# Mutating a nanobody against a bacterial DUF3052 protein

The starting design was a 122-residue nanobody (VHH) that sat with its three CDR loops against the strands and adjoining loops of a bacterial DUF3052 domain-containing protein. Nothing was measured: all structures and effects on binding were computed.

Target sequence: MIVLFVTERHGLQARLDEVRRGMAQDGGFWVAWPKRASKVPTDITDDVVREVALPSGLVDNKVCAIDEIWSGLRLVIRRENRRPAE

Starting nanobody: QVQLQESGGGLVQPGGSLRLSCAASGFTFDFFSESWVRQAPGEGREWVSRIYPPIGITYYADSVKGRFTIARDNVKNTLYLLMDSLKSDDTAVYYCARSVFDFEKAKPKTYWGQGTQVTVSS

Predicted starting complex, target first:
């Protein structure tokens, strides 16, 4: 299981692309960023993570607090063409 | 069996220095943070310092900023606390802790050591 701890938006897409290239089609990984209340400087929010992930074909399927300082978001490969059949 | 074992405590004079160590063994899973927490006689536990090894970010309680340094040796799997300019108020049992996150279940868990006594007395 891979966890990327990030504080800065620049360069994030390249890091996500690298993980995406090595992950299983049904796999996932976590991105962690500081909560606003932690006072750790960051330009990352959950919306920023989602926005940066889309060009890499990644979408979130879980969000949680990791601890009192960090929030986490799980990214998985997007399944755009999947249709409900039955 | 997972284990955290502190060492390096002892008796020192005010203004002195100590280095605490916390050796980790038996962990077969990743962790995201390690901490030093202290407990003075008759008081609750006080968070002292924390490190997030994947990114090297460190935090300190205001009471120890500028005097204590947290560090980690990844090869030895050992956490350190370098304590300088010690004061009588620093007298406590010092515990290390390692926090893991079960990302499949989205649940945290913290493992604690047994503690090492630090006594600052003239």
């Amino acid at each position: 299981m891979i966890v990327l701890f990030v504080t800065e938006r620049h360069g994030l897409q390249a890091r996500l692309d690298e993980v995406r290239r090595g992950m299983a089609q049904d796999g996932g990984f976590w991105v962690a960023w500081p909560k606003r209340a932690s006072k750790v400087p960051t330009d990352i929010t959950d919306d920023v993570v989602r926005e940066v992930a889309l060009p890499s074909g990644l979408v979130d399927n879980k969000v949680c607090a990791i601890d009192e300082i960090w929030s986490g978001l799980r990214l998985v490969i997007r399944r755009e063409n999947r249709r409900p059949a039955e | 069996q997972v284990q955290l074992q502190e060492s390096g405590g002892g008796l020192v004079q005010p203004g002195g220095s100590l280095r605490l160590s916390c050796a980790a063994s038996g962990f077969t899973f990743d962790f995201f943070s390690e901490s030093w927490v202290r407990q003075a006689p008759g008081e609750g536990r006080e968070w002292v310092s924390r490190i997030y090894p994947p990114i090297g970010i460190t935090y300190y309680a205001d009471s120890v900023k500028g005097r204590f340094t947290i560090a980690r040796d990844n090869v030895k799997n050992t956490l350190y606390l370098l304590m300088d300019s010690l004061k009588s108020d620093d007298t406590a049992v010092y515990y290390c802790a390692r926090s893991v996150f079960d990302f499949e279940k989205a649940k945290p868990k913290t493992y604690w050591g047994q503690g090492t006594q630090v006594t600052v007395s003239s």

Numbering runs sequentially along each chain and follows no antibody scheme. In CDR1, binder Phe32 rested on target Phe5, Ile66 and Asp67. In CDR2, binder Arg50 formed salt bridges with target Asp67 and Glu68, while binder Tyr52 hydrogen-bonded to that aspartate and lay against target Ile69 and Trp70. Binder Ile55, Ile57 and Tyr59 together covered target Phe5, Val40, Ile69 and Trp70. In CDR3, binder Phe101 met target Cys64 and Ile66, and binder Phe103 met target Met1, Val3 and Trp30.

Each variant was made from, and compared with, the best design so far, called the parent.

## Variant 1: Phe32Leu, Arg50Ser, Tyr52Leu, Glu104Arg

The binder was altered by Phe32Leu, Arg50Ser, Tyr52Leu and Glu104Arg. Its predicted grip on the target loosened, and the starting design remained the parent.

The variant could not be placed reliably, leaving only the old contacts to reason from. Serine cannot replace the salt bridges to target Asp67 and Glu68, and a leucine side chain cannot supply the hydrogen bond of binder Tyr52. Either loss may have mattered, but neither was tested alone.

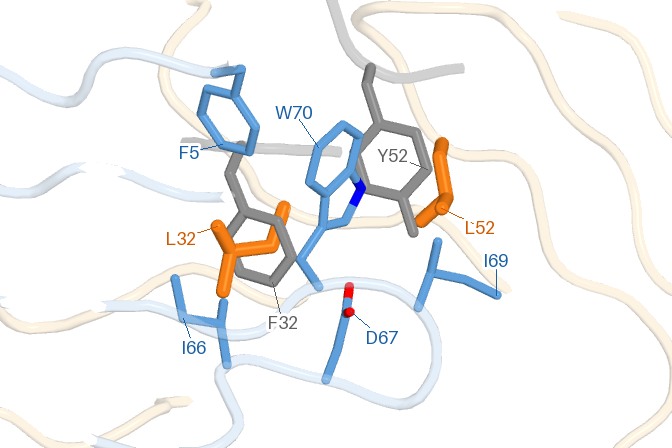
Binder Tyr52Leu and Phe32Leu, with old side chains in gray, new ones in orange, and target Phe5, Ile66, Asp67, Ile69 and Trp70 in blue. Dashes in these pictures mark polar contacts in a single prediction; a bond that most other predictions lack is treated as absent in the text.

## Variant 2: Arg50Tyr, Phe101Arg

Swapping in Arg50Tyr and Phe101Arg left the nanobody a weaker predicted binder, and both were dropped.

Again no trustworthy pose emerged. One mutation removed the positive charge facing target Asp67 and Glu68, and the other put a charge where a ring had covered target Cys64 and Ile66. Both plausibly mismatched the surface opposite them.

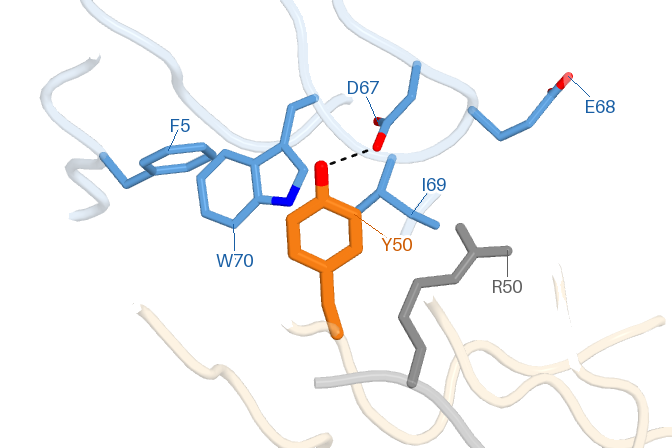
Binder Arg50Tyr with target Phe5, Asp67, Glu68, Ile69 and Trp70.

## Variant 3: Phe31Tyr, Tyr52Phe, Pro54Ile, Ala106Val

Versus the parent, the combination of Phe31Tyr, Tyr52Phe, Pro54Ile and Ala106Val was predicted to bind far better. It became the new parent.

The pose shifted. Binder Ile54 reached target Phe5 and Trp70, where proline had made no lasting contact. Binder Val106 settled against target Trp30 and Cys64, whereas alanine had only grazed target Lys62 and Cys64. Binder Phe52 gave up the hydrogen bond but lay along target Asp67, Glu68 and Ile69, and binder position 31 had no steady partner before or after.

Elsewhere, binder Ile55 traded target Phe5 for Val40, and binder Phe103 gained target Ile66. Binder Arg50 lost its bridge to target Asp67, and binder Tyr59 left target Val40. Added nonpolar burial probably outweighed the lost polar bonds, though this variant could not apportion the credit.

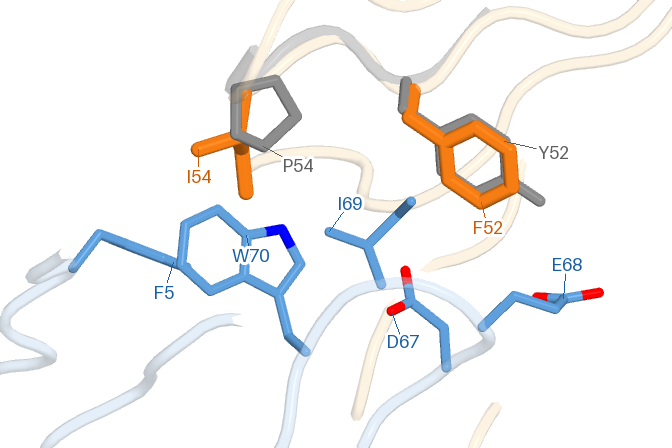
Binder Tyr52Phe and Pro54Ile with target Phe5, Asp67, Glu68, Ile69 and Trp70, the old binder laid onto the new pose.

## Variant 4: Val106Ala

The binder was altered by the reversion Val106Ala. Its modelled grip loosened greatly, so valine stayed.

With alanine, the binding geometry became uncertain. This single change isolated binder Val106 as important in the new parent, presumably because its branched side chain filled space against target Trp30 and Cys64 that a methyl group could not.

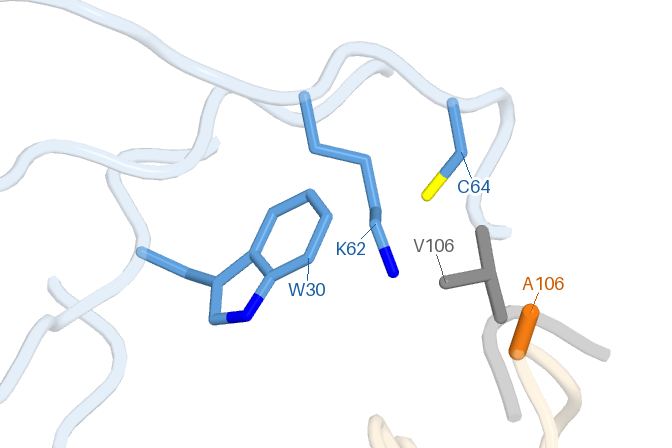
Binder Val106Ala with target Trp30, Lys62 and Cys64.

## Variant 5: Tyr31Phe, Phe52Arg

Swapping in Tyr31Phe and Phe52Arg gave a far weaker predicted binder, and the parent was kept.

Binder Arg52 formed salt bridges with target Asp67 and Glu68 and still touched target Ile69, while binder position 31 remained without a steady contact. Exposed salt bridges often barely repay the cost of shedding water, so the ring may have served better, although the lost hydroxyl at position 31 could also have contributed.

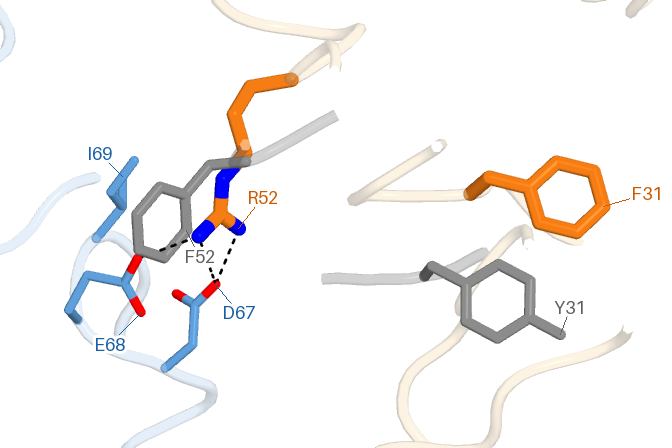
Binder Phe52Arg and Tyr31Phe with target Asp67, Glu68 and Ile69.

## Variant 6: Phe52Asp, Ile54Gly, Ile55Val, Lys109Glu

Versus the parent, the variant with Phe52Asp, Ile54Gly, Ile55Val and Lys109Glu was computed to bind far worse and was discarded.

No dependable pose was found. Aspartate would be expected to repel target Asp67 and Glu68, and shrinking both isoleucines removed bulk that had covered target Phe5, Val40 and Trp70. Binder Lys109 had made no regular contact.

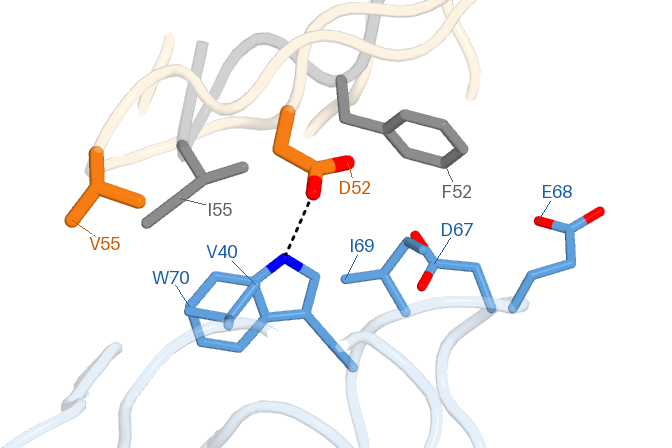
Binder Phe52Asp and Ile55Val with target Val40, Asp67, Glu68, Ile69 and Trp70.

## Variant 7: Phe52Arg, Phe101Tyr

The binder was altered by Phe52Arg and Phe101Tyr. Its predicted grip loosened sharply, and neither was kept.

Binder Tyr101 lay on target Cys64 and Ile66 as phenylalanine had, and binder Arg52 again paired with target Asp67 and Glu68. Arginine had now accompanied a large drop alongside two different mutations, making it the likely cause, though it was never tested alone.

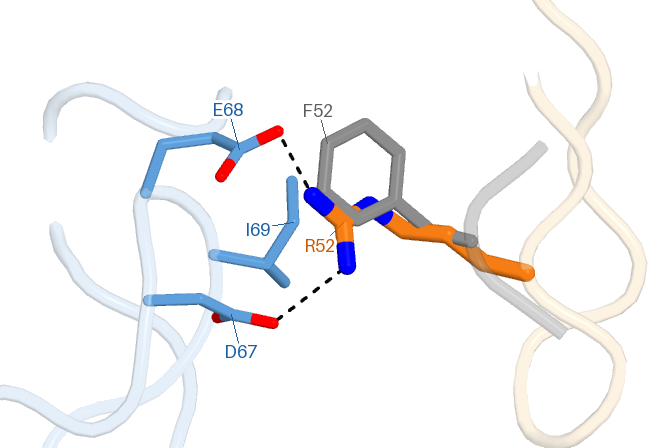
Binder Phe52Arg with target Asp67, Glu68 and Ile69.

## Variant 8: Phe29Ser, Ile57Arg

Swapping in Phe29Ser and Ile57Arg made the nanobody a stronger predicted binder, and both were carried forward.

Binder Ile57 had only brushed target Val40 in the parent. Arginine lay against that valine and hydrogen-bonded to the backbone of target Lys39, a good use of its long aliphatic stem and polar tip. Binder position 29 had no stable contact in either form, but an indirect effect through CDR1 remained possible.

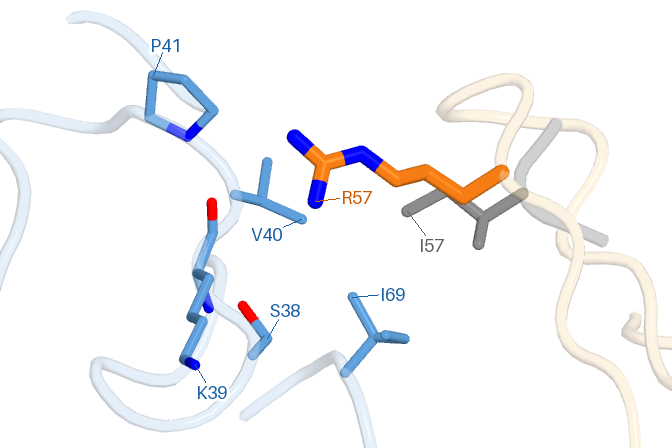
Binder Ile57Arg with target Ser38, Lys39, Val40, Pro41 and Ile69.

## Variant 9: Pro53Val

Versus the parent, Pro53Val was predicted to bind better, and this variant became the parent.

Neither residue at binder position 53 held a contact with the target. Instead, binder Tyr31 gained a hydrogen bond to target Trp70, binder Phe52 picked up contact with target Asp67, and binder Ile54 withdrew from target Trp70. Removing proline's backbone constraint may have let the loops settle more favorably.

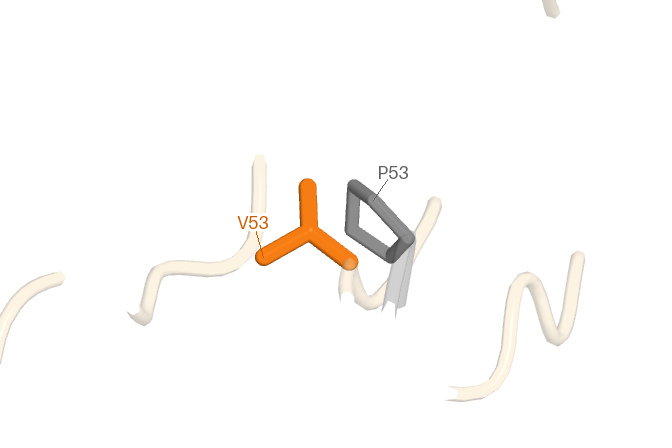
Binder Pro53Val, with no target residue near enough to be drawn.

## Variant 10: Arg57Ile

The binder was altered by the reversion Arg57Ile. Its computed grip stayed about the same, and the parent retained arginine.

By now binder Arg57 was hydrogen-bonded to the backbone of target Ser38 and Lys39. Isoleucine lost those bonds and only skimmed target Val40 and Ile69, and binder Ile55 also left target Ile69. The bonds therefore seemed to add little, raising the possibility that Phe29Ser had contributed to the gain in variant 8.

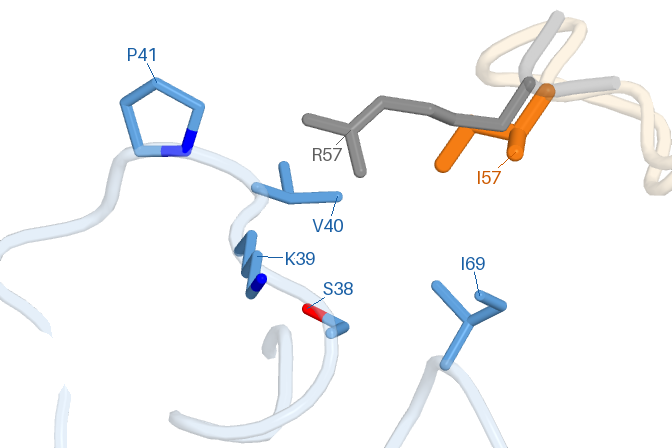
Binder Arg57Ile with target Ser38, Lys39, Val40, Pro41 and Ile69.

## Variant 11: Tyr31Leu, Glu104Ala

Swapping in Tyr31Leu and Glu104Ala left a weaker predicted binder, so the parent stood.

In this parent, binder Tyr31 nestled among target Phe5, Ile66, Asp67 and Trp70, hydrogen-bonding to the aspartate and the tryptophan. Leucine kept the nonpolar partners but lost the bonds, a plausible reason for the decline. Glu104Ala removed only a faint touch on target Met1, though its effect was not separated. Binder Ile54 also regained target Trp70, while binder Tyr59 lost target Ile69.

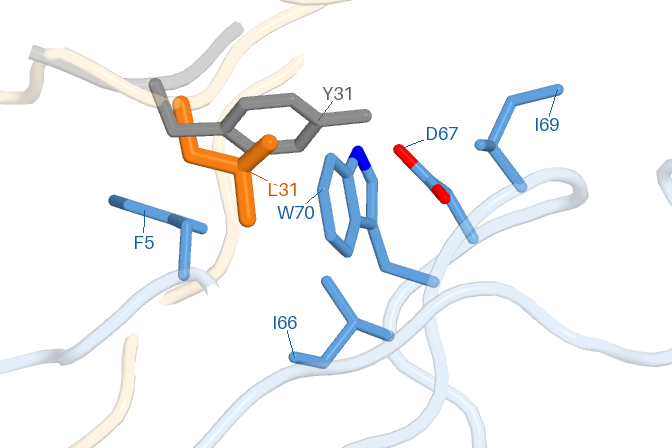
Binder Tyr31Leu with target Phe5, Ile66, Asp67, Ile69 and Trp70.

## Variant 12: Ile54Phe

Versus the parent, Ile54Phe was modelled to bind worse, and isoleucine stayed.

The ring kept target Phe5 and added target Trp70, while neighboring binder Ile55 lost target Val40. These contacts did not clearly explain the result, although the bulkier side chain may have nudged CDR2 out of place.

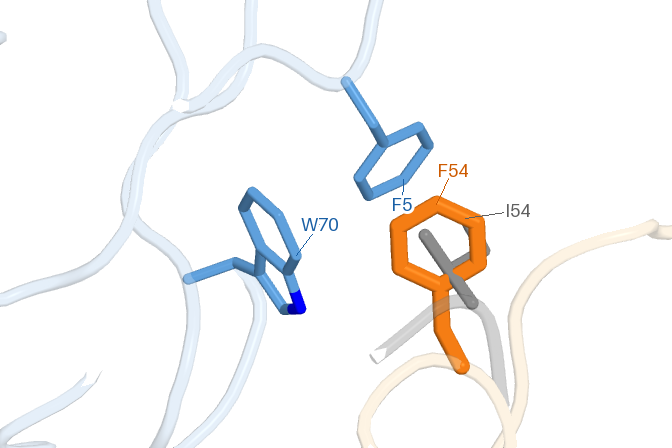
Binder Ile54Phe with target Phe5 and Trp70.

## Variant 13: Tyr31Phe, Phe52Met, Val106Ala, Thr110Asp

The binder was altered by Tyr31Phe, Phe52Met, Val106Ala and Thr110Asp. Its expected grip became much looser, and the set was rejected.

Binder Phe31 lay on target Val3, Phe5 and Ile66 without the tyrosine's hydrogen bonds. Binder Met52 left target Asp67 and Ile69 for Trp70, and binder Ala106 kept target Trp30 but lost Cys64. Binder position 110 stayed clear of the interface. Elsewhere, binder Phe103 gained target Met1 and binder Arg57 slipped off target Val40. Val106Ala had been costly alone in an earlier parent and probably explained part of this drop.

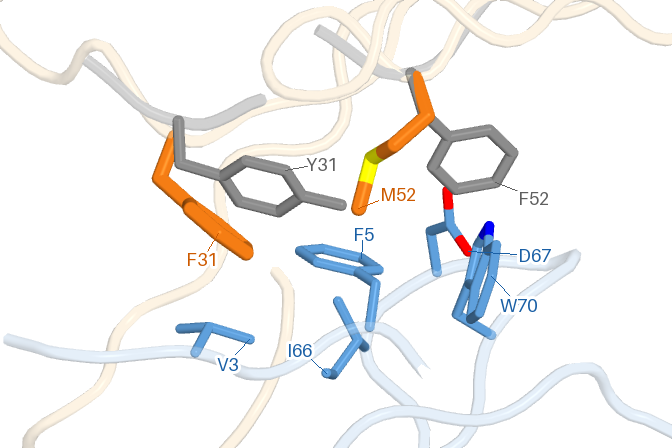
Binder Tyr31Phe and Phe52Met with target Val3, Phe5, Ile66, Asp67 and Trp70, the old binder laid onto the new pose.

## Variant 14: Ile55Asp, Val106Leu

Swapping in Ile55Asp and Val106Leu produced a far weaker predicted binder, and neither was adopted.

Binder Ile55 had sat among target Val40, Ile69 and Trp70, whereas aspartate, which is costly to bury, scarcely reached the tryptophan. Binder Leu106 held target Trp30 but lost Cys64, suggesting that shape mattered there as well as hydrophobicity. Binder Tyr31 also lost its packing against target Asp67 and Trp70 and its hydrogen bond to the latter.

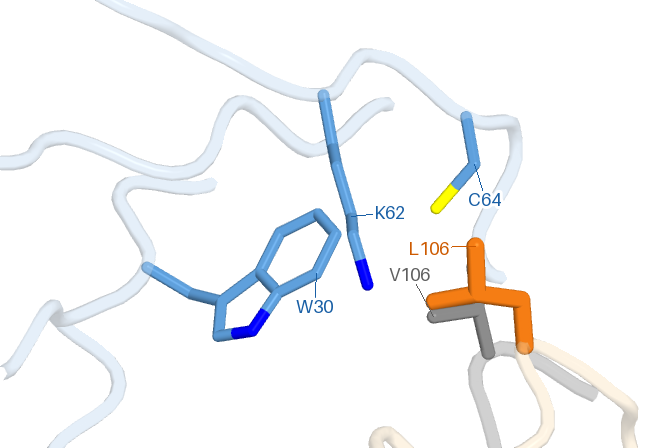
Binder Val106Leu with target Trp30, Lys62 and Cys64.

## Variant 15: Tyr31Arg, Arg50Lys, Ile55Asp, Arg57His

Versus the parent, the variant carrying Tyr31Arg, Arg50Lys, Ile55Asp and Arg57His was predicted to bind far worse and was set aside.

Its placement was too uncertain to yield contacts. Charges at binder positions 31 and 55 probably suited the largely nonpolar surface around target Trp70 poorly. The shorter replacements for the arginines may also have fallen short of target Glu68 and the backbone of target Ser38 and Lys39.

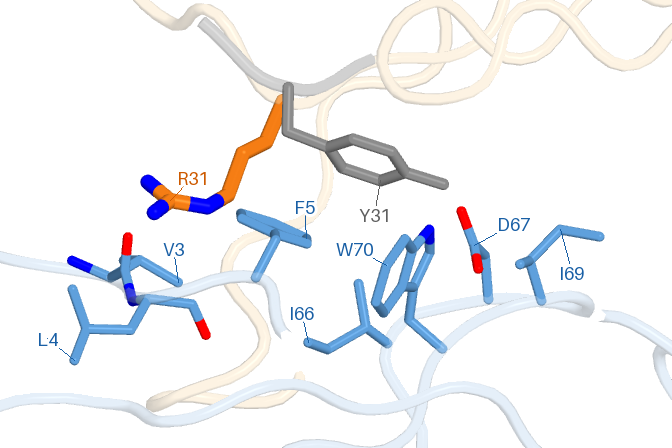
Binder Tyr31Arg with target residues including Phe5, Ile66, Asp67 and Trp70, the variant laid onto the parent's pose.

## Variant 16: Phe103Tyr

The binder was altered by Phe103Tyr. Its predicted grip was essentially unchanged, and the parent kept phenylalanine.

Tyrosine preserved the contacts with target Val3, Trp30 and Ile66 and added target Met1. Binder Val106 gained target Lys62, while binder Arg57 lost target Val40. The ring appeared to do the work, with the hydroxyl merely tolerated.

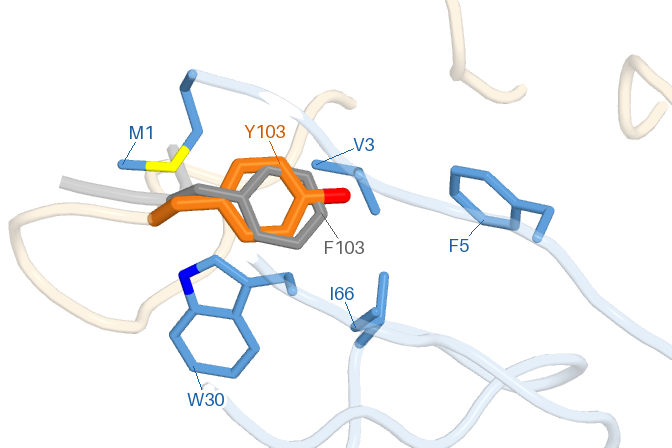
Binder Phe103Tyr with target Met1, Val3, Phe5, Trp30 and Ile66.

## Variant 17: Phe52Leu, Arg57Asp, Tyr59Met, Phe103Asp

Swapping in Phe52Leu, Arg57Asp, Tyr59Met and Phe103Asp left a much weaker predicted binder, and the parent was retained.

The nanobody adopted a different pose. Binder Leu52 only grazed target Val3 and Phe5, binder Asp57 found no steady partner, and binder Met59 moved from target Ile69 to Thr7 and Trp70. Binder Asp103 abandoned target Val3, Trp30 and Ile66 for a light touch on Met1. Losing aromatic rings in both CDR2 and CDR3 probably undid the parent's arrangement.

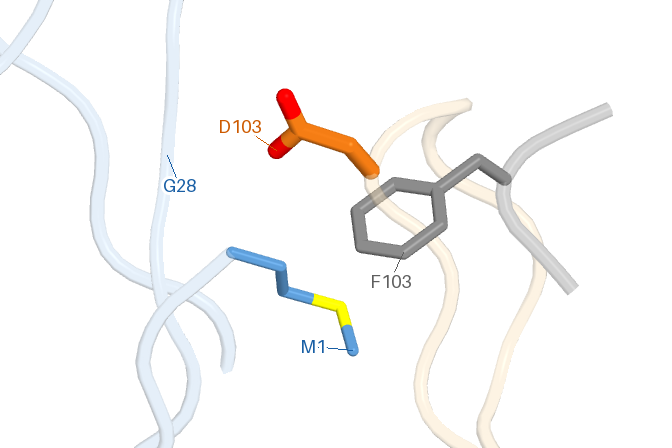
Binder Phe103Asp with target Met1 and Gly28, the old binder laid onto the new pose.

## The final design

The best design overall was variant 9, predicted to bind far better than the start and with a confidently modelled interface. It carried Phe29Ser, Phe31Tyr, Tyr52Phe, Pro53Val, Pro54Ile, Ile57Arg and Ala106Val.

Final sequence: QVQLQESGGGLVQPGGSLRLSCAASGFTSDYFSESWVRQAPGEGREWVSRIFVIIGRTYYADSVKGRFTIARDNVKNTLYLLMDSLKSDDTAVYYCARSVFDFEKVKPKTYWGQGTQVTVSS

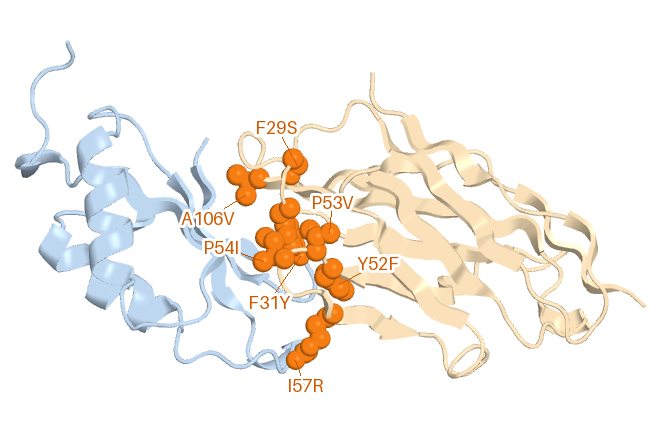
The whole final complex, with the target in pale blue, the binder in pale orange and side chains that differ from the start as orange spheres.

## What this target wants from a binder

The predictions favored well-fitted nonpolar side chains over the target's Phe5, Trp30, Cys64, Ile66, Ile69 and Trp70. Single mutations gave the firmest evidence: valine over alanine at binder position 106, against target Trp30 and Cys64; isoleucine over phenylalanine at binder position 54, against target Phe5; and valine over proline at binder position 53, which apparently acted through loop shape. Binder position 103 accepted either phenylalanine or tyrosine.

Combined mutations pointed, less firmly, to binder Tyr31 for both its ring and its hydrogen bonds to target Asp67 and Trp70, to binder Phe52 along target Asp67 and Ile69, and to hydrophobic side chains at binder positions 55 and 101. Binder Arg50 remained paired with target Glu68 and binder Tyr59 with target Ile69, though neither was tested alone. Binder position 57 did about equally well with arginine or isoleucine.

The predictions disfavored shrinking binder Val106, and every variant that put a charge at binder position 31, 52, 55, 101 or 103 fared worse. That included arginine at 52, despite its salt bridges to the target's acidic loop, so the favored course was to preserve the nonpolar fit and add polar bonds only where they left it intact.